Scientist: The starting design is a nanobody against the bifunctional 2-keto-4-hydroxyglutarate aldolase/2-keto-3-deoxy-6-phosphogluconate aldolase from Burkholderiales.

Target: MKKIDTLHRLRTSRIVAVIRESNPDAAHRTALACIDGGIDCLEIAMTTPCGLDVVESLALLGGGLTIGAGTVLDAPTARSAIQMGASFVASPVVNADVVRMCSRYGVVSMPGTFTPTEVVTALEAGADIVRIFPAASLGPQHLAHLISAFPQAVFMPGGGAGLATLRDWLVPGVIAVAVGADLTTHMGDDYGAVTTRARQLMAAAKETTGRVYLLDNRNRNPGSARSAVSCQP

Starting nanobody: QVQLVESGGGLVQPGGSLRLSCAASGSINSNSLFGWYRQAPGEQRESVASMFDASFKNYADSVKGRFTISRDNAKNTVALQMNSLKPEDTAVYYCHAKKRVGGEILEYWGQGTQVTVSS

This is the structural model for those sequences.
Amino acid sequence: MKKIDTLHRLRTSRIVAVIRESNPDAAHRTALACIDGGIDCLEIAMTTPCGLDVVESLALLGGGLTIGAGTVLDAPTARSAIQMGASFVASPVVNADVVRMCSRYGVVSMPGTFTPTEVVTALEAGADIVRIFPAASLGPQHLAHLISAFPQAVFMPGGGAGLATLRDWLVPGVIAVAVGADLTTHMGDDYGAVTTRARQLMAAAKETTGRVYLLDNRNRNPGSARSAVSCQP
Amino acid sequence: QVQLVESGGGLVQPGGSLRLSCAASGSINSNSLFGWYRQAPGEQRESVASMFDASFKNYADSVKGRFTISRDNAKNTVALQMNSLKPEDTAVYYCHAKKRVGGEILEYWGQGTQVTVSS
């Protein structure tokens, strides 16, 4: 799958399910429960035992799924995830070697950032998406300031985001929201509850995306097209 | 190179059981997704069951609780245990495998085995 196709799927879905489990059986069952709820973008945290095998099996499933690896901290792990069929690689930090590995193989990179300096570092490394992590510690208003300062960046908040706050995160400049504990860990082994929450998240994302599109469309009307500001001596 | 050979099809009465087996030849390892598909006359081929390993198994809603997929990696075989068979289960059943090779997904199909459920 080409990088541009992965970016289109992320933007269409607006939700990335982050799966972090204590064993591969739980990871598979959680992933399938999310898929049953309509989530089609999944990130397997490499803290999950046998996480690379989970990436491989989900990537082979096909059916319009977009499978990535998360918590990737070095280039060898990124290469292994790509080999297993990962379409994106996410990290809690900016590691230039991870971003370069993704670029070499045409895979979407998502280095994690928190401060403006880290955002610039990610952009200079060639990141496709700038993750905000942990998003809940930063807050949606601070993210709005980062978006204003870096209009060239494509953001994805993660860490503490969930159904109750989704609307605050899905603003112009954000491609998707990474949801972990609110979707998975808080449900325990109740996979029916995971499926229900996945449906709720997808419905909320669709509703919120419609509102954002309306606001963005007003700014793009021909009458609002920029009178270029002239720089005059 | 992979060849898939099905066996175990036949005629059975409603409520009966059959066990399909699929022997894979060539170099299939633990990185393959195996499945069973079926096609009734005049219908499209549909997925029945698939598995990657013991922790990753999928079933069509119409067969859940009645069919069980299993795999023996040492013998490179996949089986489908079909219980409580119904006339609507009548179809040609195909063994299927997917694997990733060099950045591409390759698919392999068996020739199929007939399952007929009728009195």

Numbering runs sequentially along each chain, without an antibody scheme. How does the binder sit?

Colleague: All structures and binding effects here are computational predictions, with no experimental measurement behind them. The binder lies across a helical patch. Its CDR1 residue L33 rests on target L60 and L61. In CDR2, F52 covers target E56, S57 and L60, while F56 nestles among target H28, L32, S57, L58 and L61. Binder S55 meets target D25 and hydrogen-bonds to H28, and binder N58 leans on target L32. From CDR3, K98 hydrogen-bonds to the backbone of target L60.

Scientist: With that as our template, what does the mutation R100K in CDR3 do?

Colleague: It is predicted to bind much more weakly. The arginine only grazes target A59, L60 and Q83 to G85, yet with lysine the binder cannot be placed reliably. The charge is unchanged, so arginine's broad guanidinium group may matter, though such light contacts hardly explain the loss.

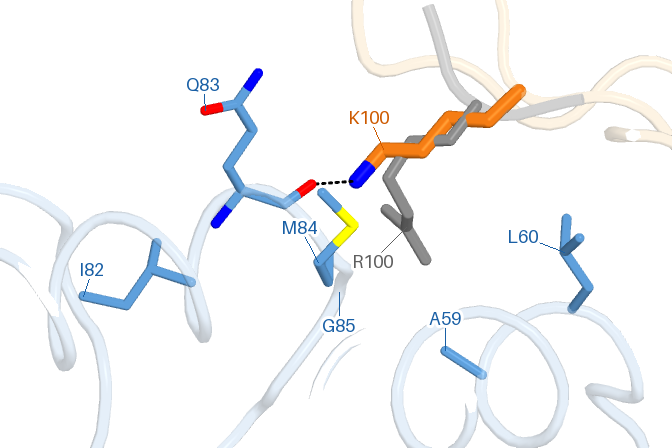
R100K beside target A59, L60 and I82 to G85, with the old side chain gray, the new one orange and target residues blue. Each close-up shows one of several predicted models, with close polar atoms joined by dashes; the discussion ignores those that don't recur across predictions.

Scientist: What about D53N with S55A, both in CDR2?

Colleague: This pair is predicted to bind more tightly and becomes the template. Binder position 53 loses its faint touch on target H28, and A55 gives up the serine's hydrogen bond, just brushing target D25. Binder F56 moves from target L32, L58 and L61 toward P24, D53 and V54. Shedding a negative charge near an acidic surface may help, but neither mutation is tested alone.

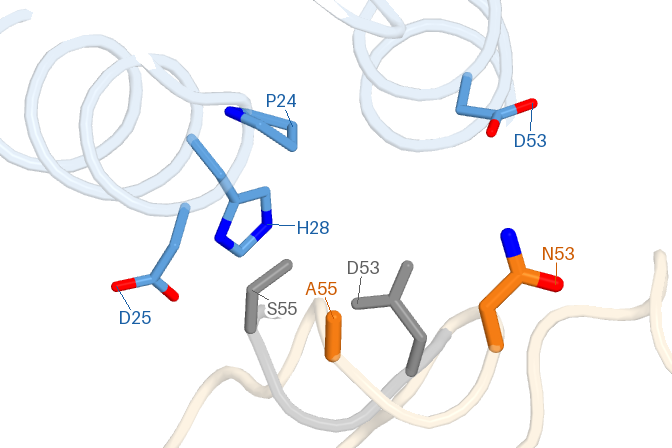
S55A and D53N with target P24, D25, H28 and D53.

Scientist: And K98F plus R100W in CDR3?

Colleague: Weaker binding is predicted, in a different pose. K98's hydrogen bonds to the backbone of target L60 and L61 go, as does R100's contact with target G85. Instead, F98 meets target R29, L32 and Y191, and W100 meets target L32, I35 and D36. The rings find other surfaces, apparently without repaying what is lost.

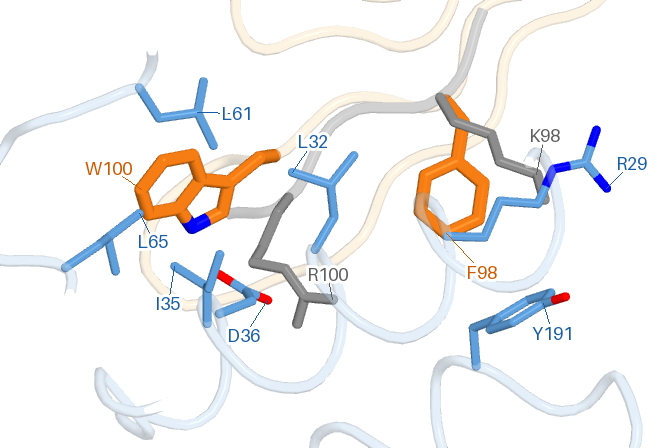
R100W and K98F, with the old binder overlaid on the new pose, near target R29, L32, I35, D36, L61 and Y191.

Scientist: The next round pairs F52E in CDR2 with K99W in CDR3.

Colleague: The model predicts much weaker binding and finds no dependable arrangement. In the template, F52 covers target E56, S57 and L60, while K99 only skims L60. A glutamate beside target E56 could be repelled, although the bulky tryptophan may also contribute.

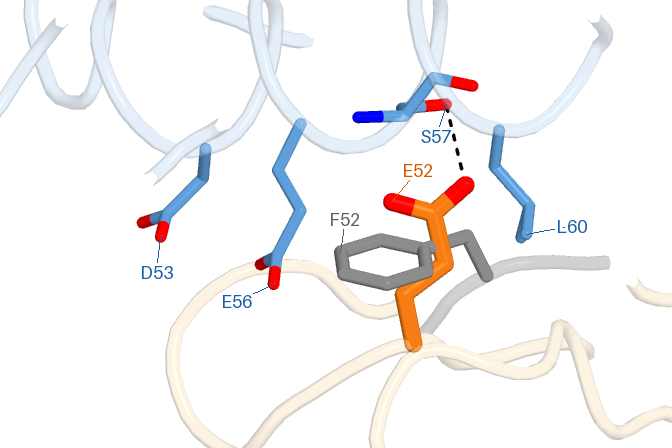
F52E with target D53, E56, S57 and L60.

Scientist: How does F56M fare in CDR2?

Colleague: Predicted binding is about the same, so the template stays. Methionine keeps the phenylalanine's contacts with target H28, D53, V54 and S57, losing P24. A flexible nonpolar chain seems able to stand in for the ring.

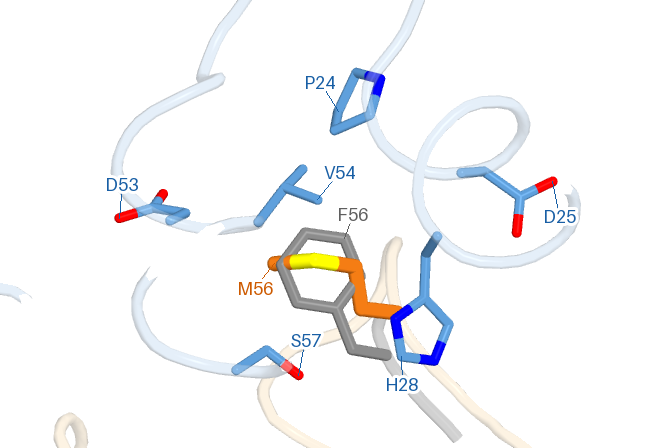
F56M among target P24, D25, H28, D53, V54 and S57.

Scientist: What happens with N31R in CDR1?

Colleague: It is predicted to bind more tightly and is carried forward. The asparagine merely brushes target E56 and L60, whereas arginine forms salt bridges with target D53 and E56. Its length and positive charge appear well suited to these carboxylates, which lie a helical turn apart.

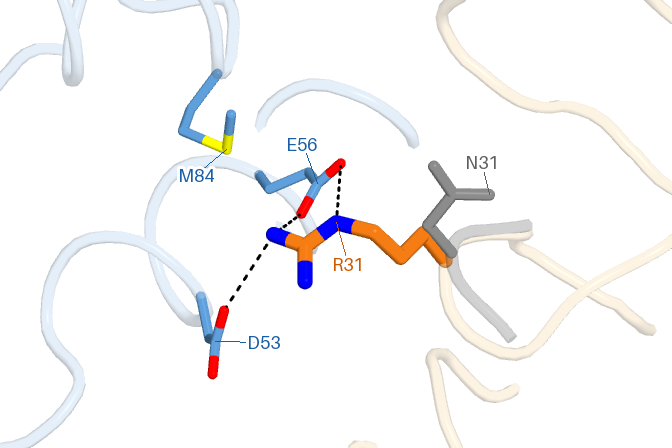
N31R with target D53, E56 and M84.

Scientist: Next come L33T in CDR1 and F52Y in CDR2.

Colleague: Together they are predicted to bind more weakly. L33 lies against target L60 and L61, but the shorter threonine scarcely reaches L60. Y52 keeps the phenylalanine's contacts, adds target D53 and hydrogen-bonds to target E56, while binder R31 loses its salt bridge to D53. The new bond may not compensate for the lost packing and charge pairing.

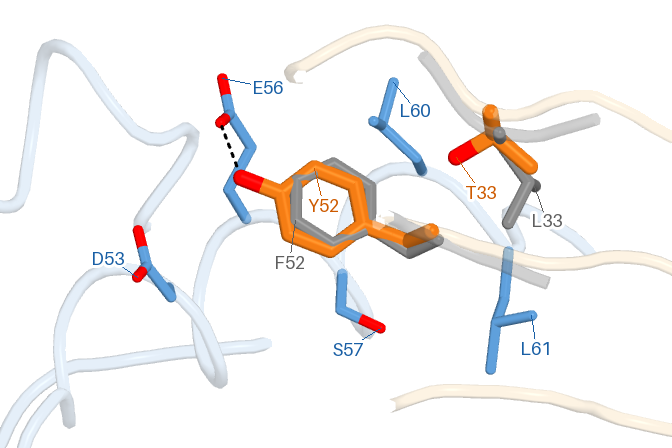
F52Y and L33T with target D53, E56, S57, L60 and L61.

Scientist: And F52S alone?

Colleague: That variant is expected to bind more weakly than the template. Serine hydrogen-bonds to target S57 but gives up the ring's coverage of target E56, S57 and L60. Binder N53 gains a hydrogen bond to target E56, while binder F56 slips off target D53 and S57. Here, added polar bonds seem a poor substitute for a broad nonpolar face.

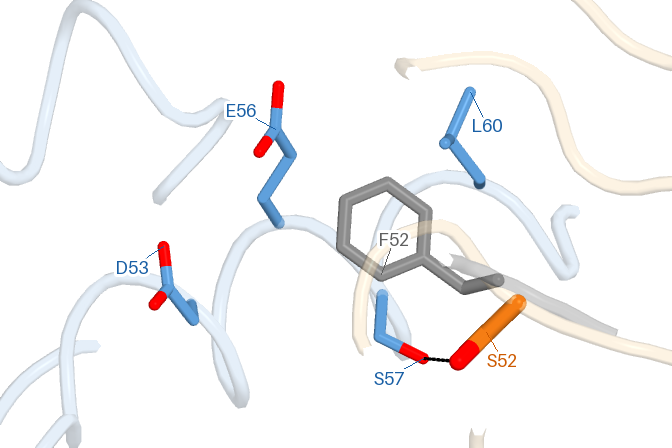
F52S with target D53, E56, S57 and L60.

Scientist: What of F56Y in CDR2 with R100Q in CDR3?

Colleague: Predicted binding is far weaker. Y56 keeps target H28 but leaves P24, D53, V54 and S57 for L32 and L61, and binder N58 loses target L32. Q100 only grazes target L60, Q83, M84 and G85, where arginine rests against G85. Either the added hydroxyl or the lost charge could be responsible.

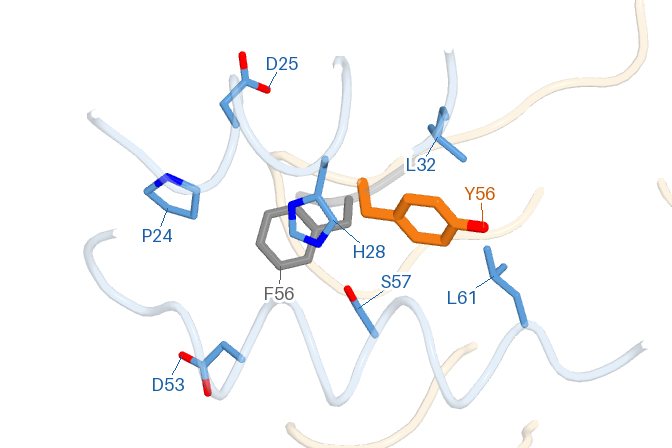
F56Y with target P24, D25, H28, L32, D53, S57 and L61.

Scientist: Suppose the mutation is R31M, in CDR1.

Colleague: The binder is then predicted to bind much more weakly. The salt bridges to target D53 and E56 vanish, methionine finds no lasting partner, and binder L33 loses target L61. A long side chain without the charge appears insufficient.

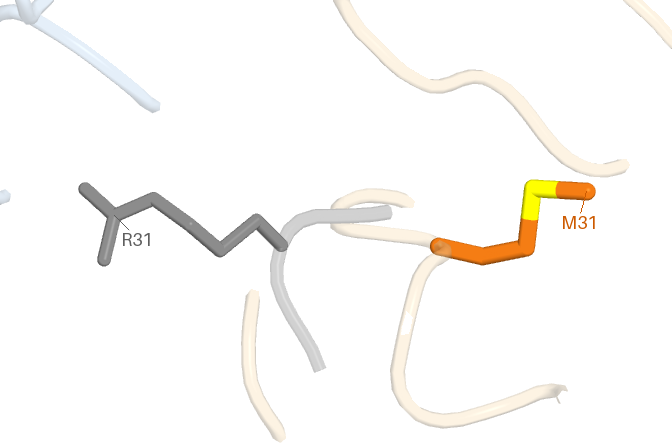
R31M with the old binder overlaid on the new pose and no target residue near enough to draw.

Scientist: How about F56Y with R100N?

Colleague: The prediction is much weaker binding, with a shifted pose. Y56 again abandons the patch around target V54 for L32 and L61. N100 trades target G85 for E56 and hydrogen-bonds to the backbone of target Q83 and M84. Meanwhile binder F52 loses target E56, and binder N58 loses target L32. Tyrosine relocates in both pairings, suggesting a poor fit, but it is never tested alone.

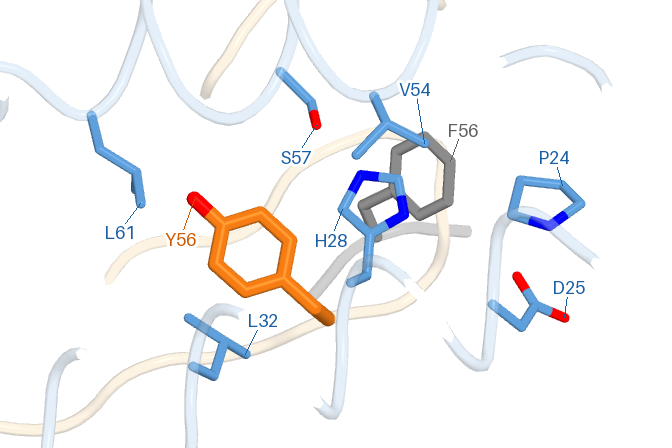
F56Y with target P24, D25, H28, L32, V54, S57 and L61.

Scientist: Another round combines L33T in CDR1 with N58W in CDR2.

Colleague: That design is predicted to bind far more weakly, and its placement is uncertain. In the template, L33 meets target L60 and L61, and N58 meets target L32. Threonine may leave a gap, or tryptophan may crowd its neighbors.

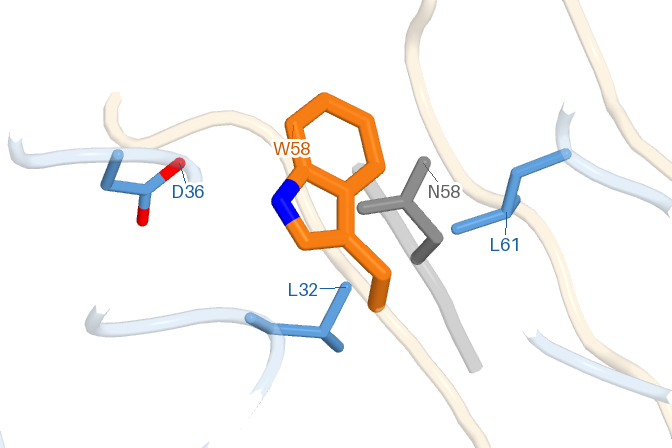
N58W with target L32, D36 and L61.

Scientist: And L33F in CDR1 with R100K in CDR3?

Colleague: Much weaker binding is expected, with no trustworthy pose. These mutations replace the leucine against target L60 and L61 and the arginine against target G85. R100K alone has a similar predicted effect on the starting design, so this says little about phenylalanine at binder position 33.

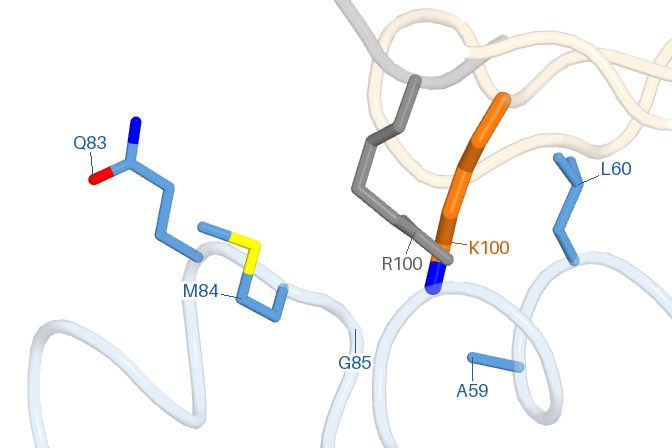
R100K with target A59, L60, Q83, M84 and G85.

Scientist: What does R31Y do in CDR1?

Colleague: It is predicted to bind far more weakly, and the model cannot settle on a position. Tyrosine can donate a hydrogen bond but cannot replace arginine's salt bridges to target D53 and E56. As with methionine, the missing charge is a likely cause.

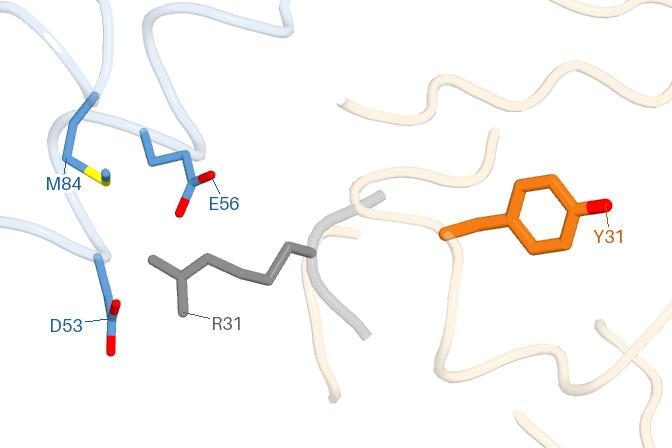
R31Y, with the variant overlaid on the earlier design's pose, near target D53, E56 and M84.

Scientist: What about F56L in CDR2 with K99Q in CDR3?

Colleague: Tighter binding is predicted, making this the template. Leucine keeps target P24, H28, D53 and V54 while releasing S57, and Q99 skims target L60 as lysine does. Binder F52 gains target D53, though binder L33 loses target L61 and K98 stops resting on target L60. An unfavorable approach between binder framework D61 and target D36 disappears, but that also happens in several rejected variants. Leucine may fit more neatly, though credit belongs to the pair.

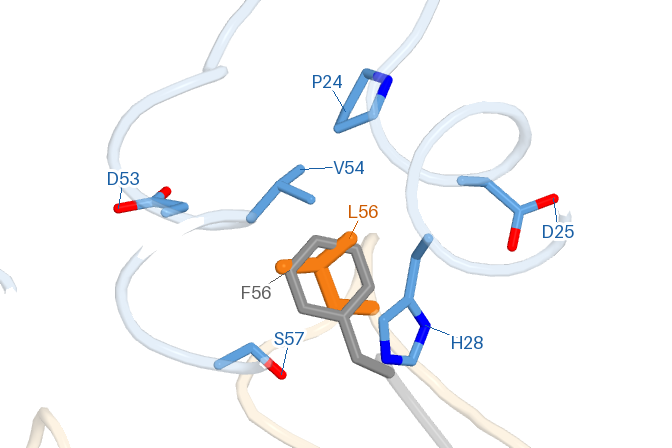
F56L among target P24, D25, H28, D53, V54 and S57.

Scientist: And A54E in CDR2 with G102R in CDR3?

Colleague: Predicted binding is essentially unchanged, and the template stands. Neither position holds a persistent contact before or after, so the new charges probably have little to act on.

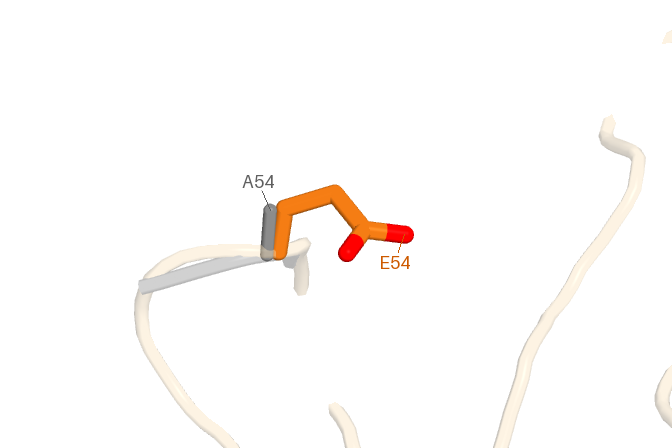
A54E, with no target residue near enough to draw.

Scientist: Which design is best overall?

Colleague: The one carrying N31R, D53N, S55A, F56L and K99Q. It is predicted to bind much more tightly than the start, with a confidently modelled interface.

Its sequence is: QVQLVESGGGLVQPGGSLRLSCAASGSINSRSLFGWYRQAPGEQRESVASMFNAALKNYADSVKGRFTISRDNAKNTVALQMNSLKPEDTAVYYCHAKQRVGGEILEYWGQGTQVTVSS

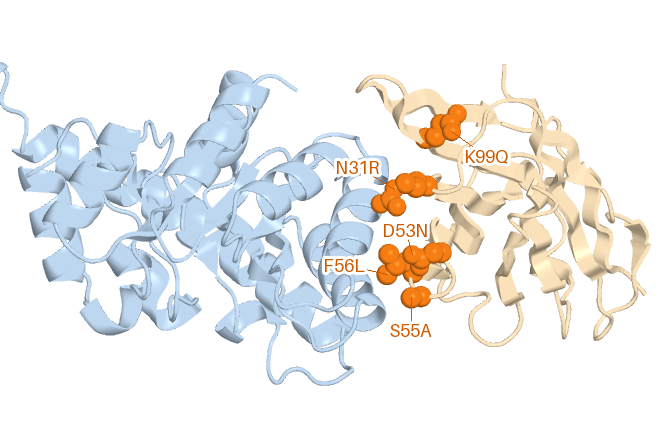
The whole final complex, with the target pale blue, the binder pale orange and side chains that differ from the start as orange spheres.

Scientist: So what does this target want from a binder?

Colleague: The predictions favor arginine at binder position 31, pairing with target D53 and E56, and phenylalanine at 52, spanning target D53, E56, S57 and L60. Binder position 56 suits a nonpolar side chain against target P24, H28, D53 and V54: leucine in the best design, with phenylalanine and methionine also tolerated. Around this core, binder L33 and I105 cover target L60, N58 meets target L32, N53 hydrogen-bonds to target D53, and K98 bonds to the backbone of target L61.

They disfavor uncharged replacements for binder R31, serine in place of F52, and even lysine in place of R100, despite that arginine's sparse contacts. Threonine at binder position 33, glutamate or tyrosine at 52, tyrosine at 56, tryptophan at 58 and aromatics at 98 to 100 also warrant caution, though each appears only alongside another mutation.